Client: The target is the zinc uptake regulation protein: MQRMTRQRAAVSEVLADTEDFRSAQQLHDMLREAGHSVGLATVYRTMQTLAENGDVDVLRNAEGESLFRRCRKQVHHHHLVCRVCGRTVELDAGIVEQWAAEVGQSHGFVDVEHTAELFGTCAECTAAGAVGTRDA
The starting nanobody, numbered sequentially along its chain, is: QVQLVESGGGLVQSGDSLRLSCTASGRISDFIVVGWYRQAPGKRRELVADISLQGYTDYADSVKGRFTISRDNTKDTVYLQMNSLKPEDTAVYYCNALKRFSTTEYWGKGTQVTVSS

Co-folded model of the target and the binder:
Amino acid sequence: MQRMTRQRAAVSEVLADTEDFRSAQQLHDMLREAGHSVGLATVYRTMQTLAENGDVDVLRNAEGESLFRRCRKQVHHHHLVCRVCGRTVELDAGIVEQWAAEVGQSHGFVDVEHTAELFGTCAECTAAGAVGTRDA
Amino acid sequence: QVQLVESGGGLVQSGDSLRLSCTASGRISDFIVVGWYRQAPGKRRELVADISLQGYTDYADSVKGRFTISRDNTKDTVYLQMNSLKPEDTAVYYCNALKRFSTTEYWGKGTQVTVSS
């Protein structure tokens, strides 16, 4: 119990330092750099617990790996995420939201929900010669 | 119901090497992290080494440079190569596997490693 509290506090600290989505491995690296001695399995379990409780935002990349970010309180967000470094751009996708609402209304649905995430390689990673791998 | 079976423990002298194996009854690739923990009498279970599905590794400071964790998905097995063993390494060694996309984890029954001076 007490160990979980310290571990959650450490994770919250590193999550607060960025707005980008991060893998569990990236979070583990950030925790080690911040001086925390936390195992890789512990980071994965902690992030999965936080995700199940709705305390963090979760995306899946093309390789099926979960990416995590501090939960934002608000509204539907669409994201453009670098598959190499995790740089995230919040998108204003009002056209997509309008289309989804109109399709739902035309078929008599209410409270329609959708999700749309875009993945690519950011300019900085492209300039560095990086291309995100799609291998499993 | 996945079962993890450890093997390779035993009694050795200081400076010797041992290789532990952890074999899963199902596919080891179903687990995002597999690792080794150890527990000496009267002490808490501690992490020794972890390896992720992608091959990322982590080690306790006390074993860095002496122990190597590796993963062979074709044999559904994770290995711990323990070199330059010390009496302080004496413990029961447990395999742990964390299922992908879940908080579900499995533990093996453990294998004894005893290092005499």

Consultant: The structures and changes in binding discussed here are all computed, not measured.

Client: The first step changes binder isoleucine 32 to tyrosine and aspartate 58 to asparagine. Ile32 rests against target Tyr44, while Asp58 hydrogen-bonds to target His28 and forms a salt bridge with Arg32. What happens?

Consultant: Predicted binding is stronger, and this becomes the running best. Tyr32 reaches target Ala24 and Leu40 as well as Tyr44, whereas Asn58 only grazes His28 and Leu40. The ring's wider coverage may outweigh the lost salt bridge, but neither edit is tested alone.

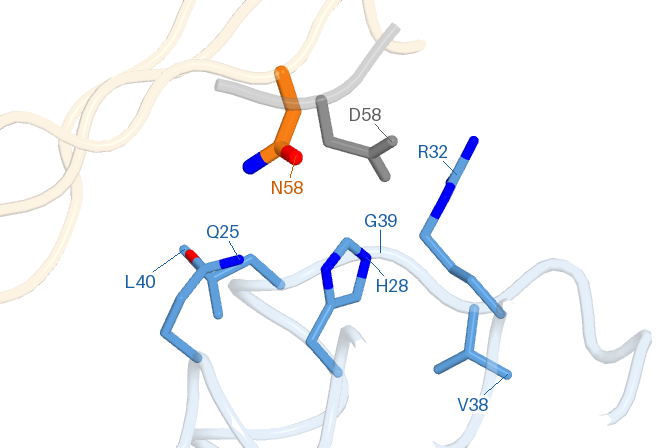
Binder aspartate 58 to asparagine, with the old side chain gray, the new one orange, and target residues including His28 and Arg32 blue. Dashes in these pictures mark polar contacts in a single prediction; a bond that most other predictions lack is treated as absent in the text.

Client: What about binder phenylalanine 101 to tyrosine? In CDR3, Phe101 lies against target Arg60, and its backbone hydrogen-bonds to Tyr44.

Consultant: This edit also gives stronger predicted binding and is kept. Tyr101 retains those contacts, touches target Gly64 and hydrogen-bonds to its backbone. The added hydroxyl probably anchors a ring that already fits.

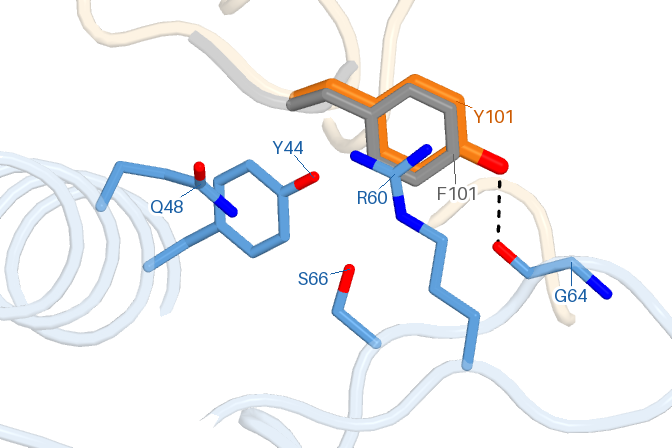
Binder phenylalanine 101 to tyrosine, near target Tyr44, Arg60 and Gly64.

Client: And binder aspartate 50 to glutamate? Asp50, in CDR2, only brushes target Leu40 and Ala41.

Consultant: Predicted binding is weaker, so Asp50 stays. Glu50 meets target Gly39 and Leu40 and hydrogen-bonds to the backbone of Leu40 and Ala41. However, binder Tyr32 loses Ala24 and Leu40, and binder Tyr101 loses its bond to Tyr44. The local gain seems to come at a cost elsewhere.

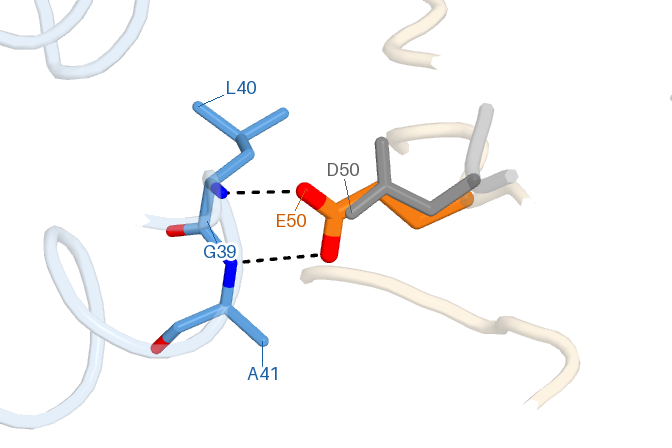
Binder aspartate 50 to glutamate, beside target Gly39, Leu40 and Ala41.

Client: Next are binder tyrosine 32 to methionine and tyrosine 56 to serine. Tyr32 covers target Ala24, Leu40 and Tyr44, and Tyr56 leans on Gln25.

Consultant: The pair weakens predicted binding and is dropped. Ser56 gains a hydrogen bond to target Gln25, but Met32 keeps only Tyr44, and binder Tyr101 again loses its backbone bond. Poorer coverage of the nonpolar patch is a plausible cause, though either edit could contribute.

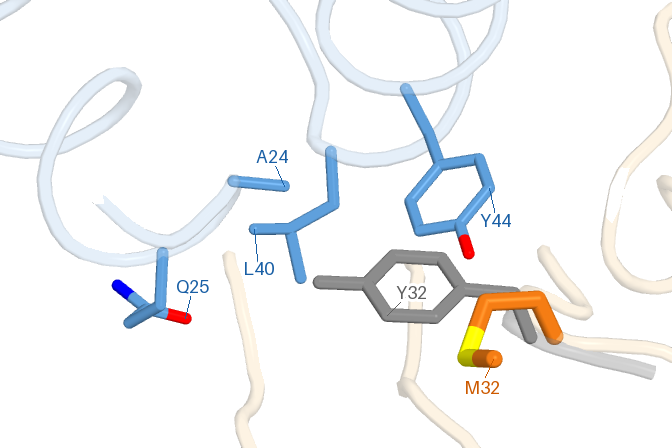
Binder tyrosine 32 to methionine, with target Ala24, Leu40 and Tyr44.

Client: How does binder serine 52 to threonine fare? Ser52 has only a glancing contact with target Leu40.

Consultant: Predicted binding is far weaker, and Ser52 remains. No reliable bound structure emerges, so there are no contacts to explain the drop. Threonine's extra methyl group might crowd a tight spot or disturb CDR2.

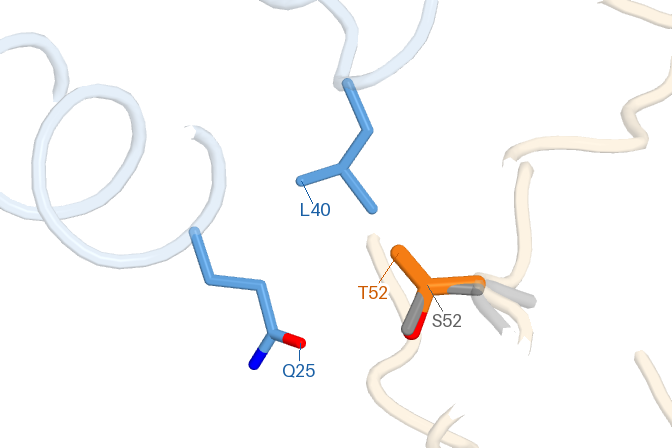
Binder serine 52 to threonine, near target Gln25 and Leu40.

Client: What about binder asparagine 58 to tyrosine? Asn58 hardly reaches target His28 and Leu40.

Consultant: Predicted binding is about the same, so the running best keeps Asn58. Tyr58 spreads over target His28, Arg32, Val38 and Gly39 and hydrogen-bonds to Ser37. The contacts do not explain why this broader footprint brings no gain.

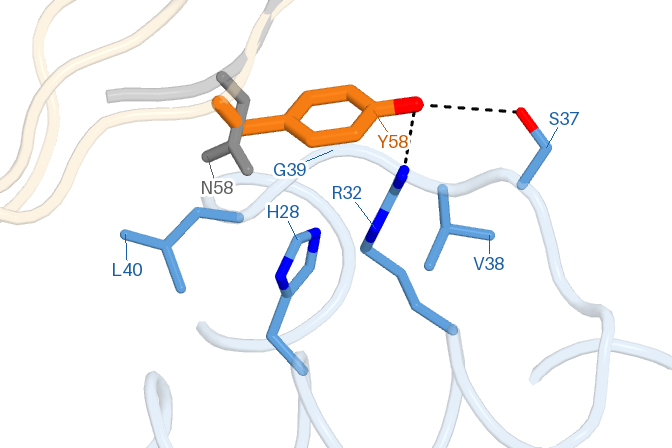
Binder asparagine 58 to tyrosine, with target His28, Arg32, Ser37, Val38 and Gly39.

Client: In CDR3, take binder leucine 98 to valine with arginine 100 to glutamine. Leu98 contacts target Ala41, Tyr44 and Arg45, and Arg100 hydrogen-bonds to the backbone of Gly64.

Consultant: Together they make predicted binding stronger, and both are carried forward. Val98 keeps the same partners, Gln100 only skims target Tyr44 and Gly64, and binder Asp50 regains a bond to the Leu40 backbone. Less bulk, or less positive charge near the target's arginines, may help the loop settle, but the edits' roles cannot be separated.

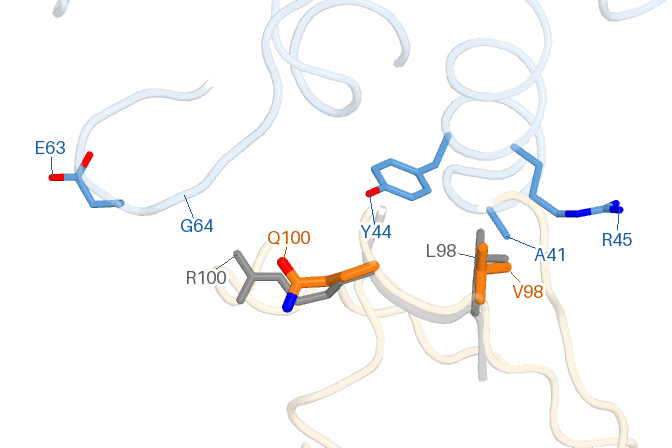
Binder leucine 98 to valine and arginine 100 to glutamine, near target Ala41, Tyr44, Arg45 and Gly64.

Client: And binder tyrosine 56 to isoleucine? Tyr56 now touches target Gln25, His28, Asp29 and Leu40, with hydrogen bonds to His28 and Asp29.

Consultant: There is little change in predicted binding, and Tyr56 is retained. Ile56 touches only target Gln25, which suggests that the tyrosine's other contacts contribute little overall.

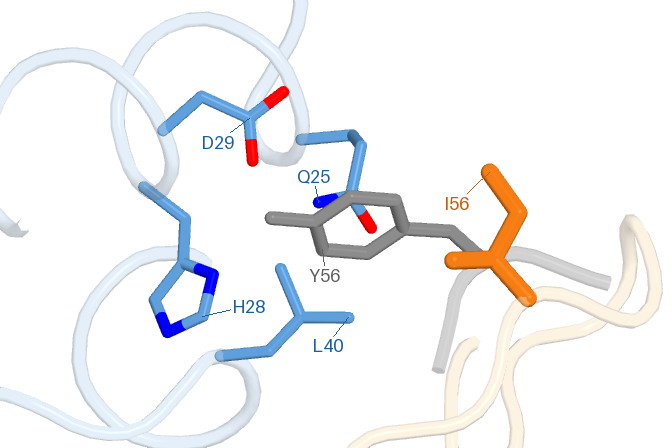
Binder tyrosine 56 to isoleucine, with target Gln25, His28, Asp29 and Leu40.

Client: What does binder aspartate 50 to glutamate do in the present running best? Here Asp50 hydrogen-bonds to the backbone of target Leu40.

Consultant: This time predicted binding is stronger, and Glu50 is adopted. It again lies against target Gly39 and Leu40 and bonds to the backbone of Leu40 and Ala41, but binder Tyr32 and Tyr101 now keep their contacts. Binder Val98 gives up Ala41. The backgrounds differ only at binder positions 98 and 100, so those edits may let the longer side chain fit.

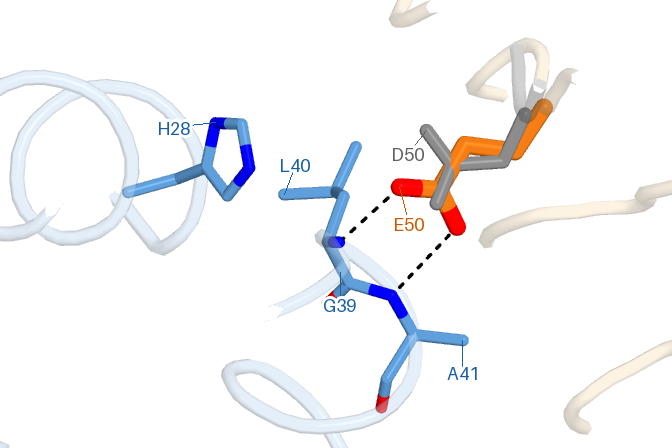
Binder aspartate 50 to glutamate, near target His28, Gly39, Leu40 and Ala41.

Client: Consider binder tyrosine 32 to isoleucine with glutamate 50 to asparagine. Tyr32 sits on target Ala24, Leu40 and Tyr44, while Glu50 holds the backbone of Leu40 and Ala41.

Consultant: The result is much weaker predicted binding, and neither edit is kept. The complex cannot be modelled with confidence. Losing both the ring and the long carboxylate may loosen the hold around target Leu40, though their shares are unknown.

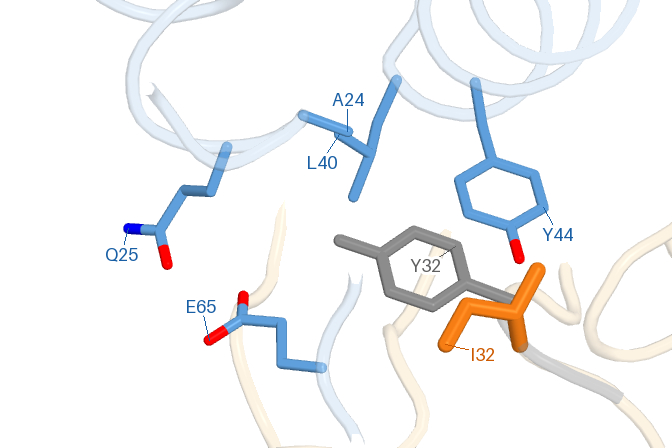
Binder tyrosine 32 to isoleucine, overlaid on the earlier design's pose, with target Ala24, Leu40 and Tyr44.

Client: What about binder tyrosine 56 to isoleucine with tyrosine 101 to phenylalanine? Tyr56 rests on target Gln25, and Tyr101 contacts Arg60 and bonds to Tyr44 and the Gly64 backbone.

Consultant: Predicted binding comes out weaker, so both tyrosines stay. Ile56 still meets target Gln25, and Phe101 keeps Tyr44 and Arg60 but loses the Gly64 bond. In earlier single edits, Ile56 makes little difference and Tyr101 beats Phe101, so the missing hydroxyl at 101 is the likelier cause.

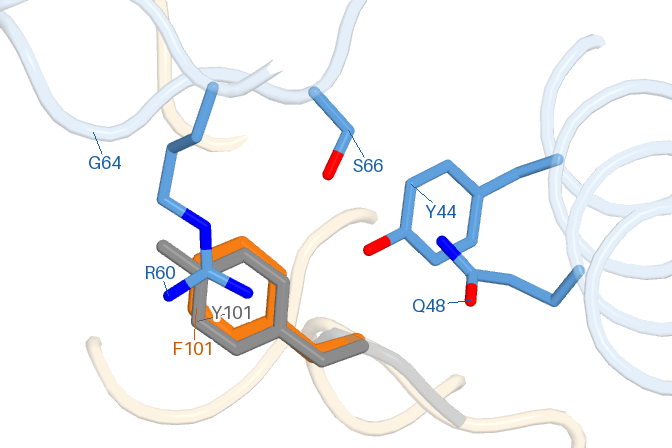
Binder tyrosine 101 to phenylalanine, with target Tyr44, Arg60 and Gly64.

Client: Another step pairs binder tyrosine 32 to leucine with serine 52 to glutamine. Tyr32 spans target Ala24, Leu40 and Tyr44, and Ser52 just grazes Leu40.

Consultant: These leave predicted binding far weaker, and the running best stands. There is no dependable pose to inspect. Leucine may cover too little of the patch, or glutamine may crowd a site where even threonine fares badly.

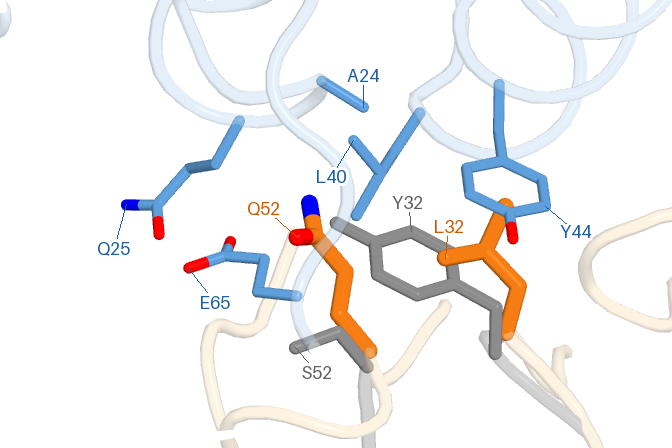
Binder tyrosine 32 to leucine and serine 52 to glutamine, overlaid on the earlier design's pose, near target Ala24, Gln25, Leu40 and Tyr44.

Client: And binder tyrosine 32 to arginine on its own, at that same patch of target Ala24, Leu40 and Tyr44?

Consultant: Much weaker binding is predicted, so Tyr32 stays. The bound arrangement is again uncertain, but this edit isolates the position. A flexible, charged side chain is probably a poor substitute for a broad ring on a largely nonpolar surface.

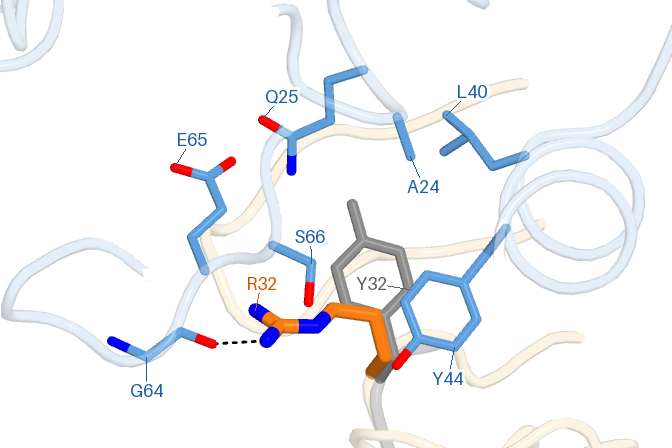
Binder tyrosine 32 to arginine, with target Ala24, Gln25, Leu40 and Tyr44.

Client: How about binder glutamate 105 to phenylalanine? Glu105, in CDR3, lies along target Arg45 and forms a salt bridge with it.

Consultant: Predicted binding is weaker, and the edit is set aside. Phe105 touches target Ala41 and Arg45, while binder Val98 trades Arg45 for Ala41. The ring's packing apparently does not make up for the lost charge pairing.

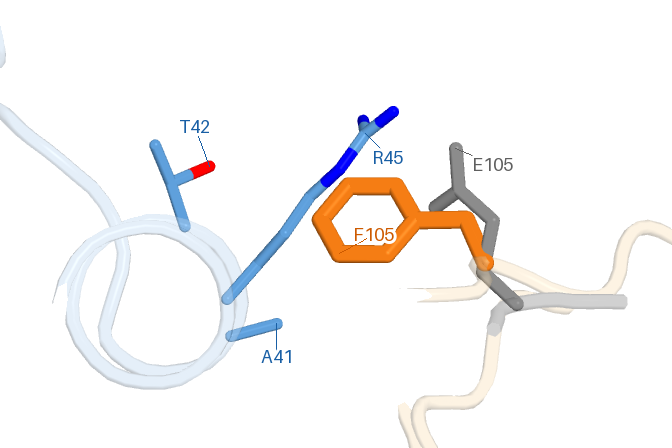
Binder glutamate 105 to phenylalanine, beside target Ala41, Thr42 and Arg45.

Client: What of binder tyrosine 101 to isoleucine? Tyr101 rests on target Arg60 and hydrogen-bonds to Tyr44 and the Gly64 backbone.

Consultant: With isoleucine, predicted binding is weaker, so Tyr101 remains. Ile101 keeps target Arg60 and the backbone bond to Tyr44 but, like phenylalanine, makes no bond to Gly64. That again points to the hydroxyl.

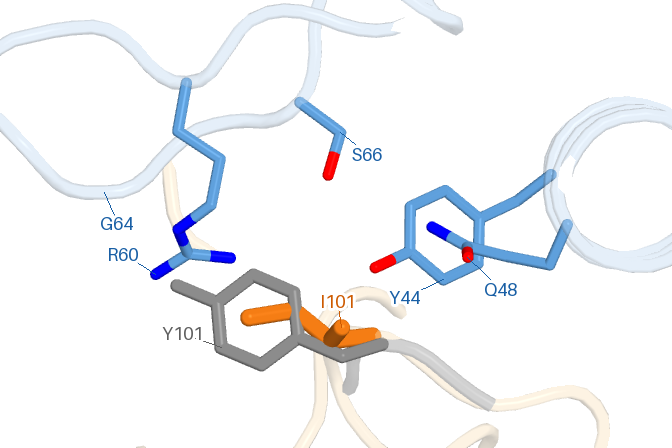
Binder tyrosine 101 to isoleucine, near target Tyr44, Arg60 and Gly64.

Client: And binder glutamine 54 to histidine with threonine 103 to aspartate? Gln54 touches target Glu65, while Thr103 contacts Gln48 and Thr49 and bonds through its backbone to Arg45.

Consultant: Predicted binding is essentially unchanged, and neither is adopted. His54 adds a contact with target Gln25. Asp103 keeps the Arg45 bond and hydrogen-bonds to Thr49, but leaves Gln48 and brings a negative charge near target Glu52. Gains and costs may cancel.

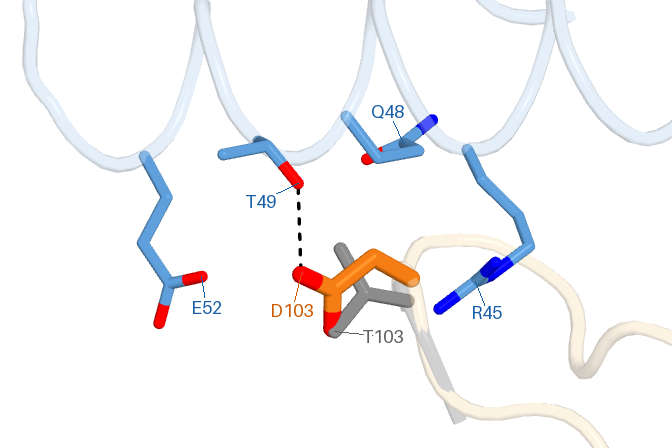
Binder threonine 103 to aspartate, with target Arg45, Gln48, Thr49 and Glu52.

Client: Which design is best overall?

Consultant: The one carrying Tyr32, Glu50, Asn58, Val98, Gln100 and Tyr101. Its predicted binding is far stronger than the starting nanobody's, and its interface is modelled with confidence.
Its sequence is: QVQLVESGGGLVQSGDSLRLSCTASGRISDFYVVGWYRQAPGKRRELVAEISLQGYTNYADSVKGRFTISRDNTKDTVYLQMNSLKPEDTAVYYCNAVKQYSTTEYWGKGTQVTVSS

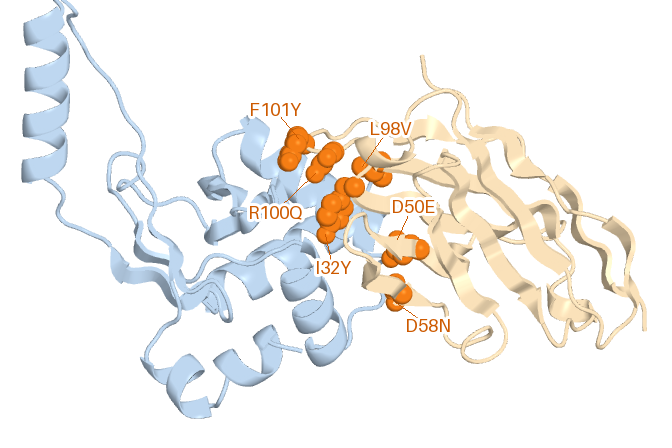
The whole final complex, with the target pale blue, the binder pale orange and side chains that differ from the start as orange spheres.

Client: So what does this target want from a binder?

Consultant: The predictions favor a hold centered on the target's helical residues Leu40, Ala41, Tyr44 and Arg45. At binder position 32, they favor a broad aromatic ring, tyrosine here, covering target Ala24, Leu40 and Tyr44. Binder 101 prefers tyrosine, whose hydroxyl can reach the target's Gly64 backbone, and binder 105 prefers glutamate opposite target Arg45. Glutamate at binder 50 engages the Leu40 and Ala41 backbone, but helps only once Val98 and Gln100 are in place.

They argue against enlarging binder Ser52, putting arginine at 32, removing the hydroxyl at 101 or replacing the charge at 105 with a ring. Binder positions 56 and 58 appear more tolerant, as do 54 and 103 when changed together. Extra contacts alone do not ensure stronger predicted binding, especially when they displace those of binder Tyr32 and Tyr101.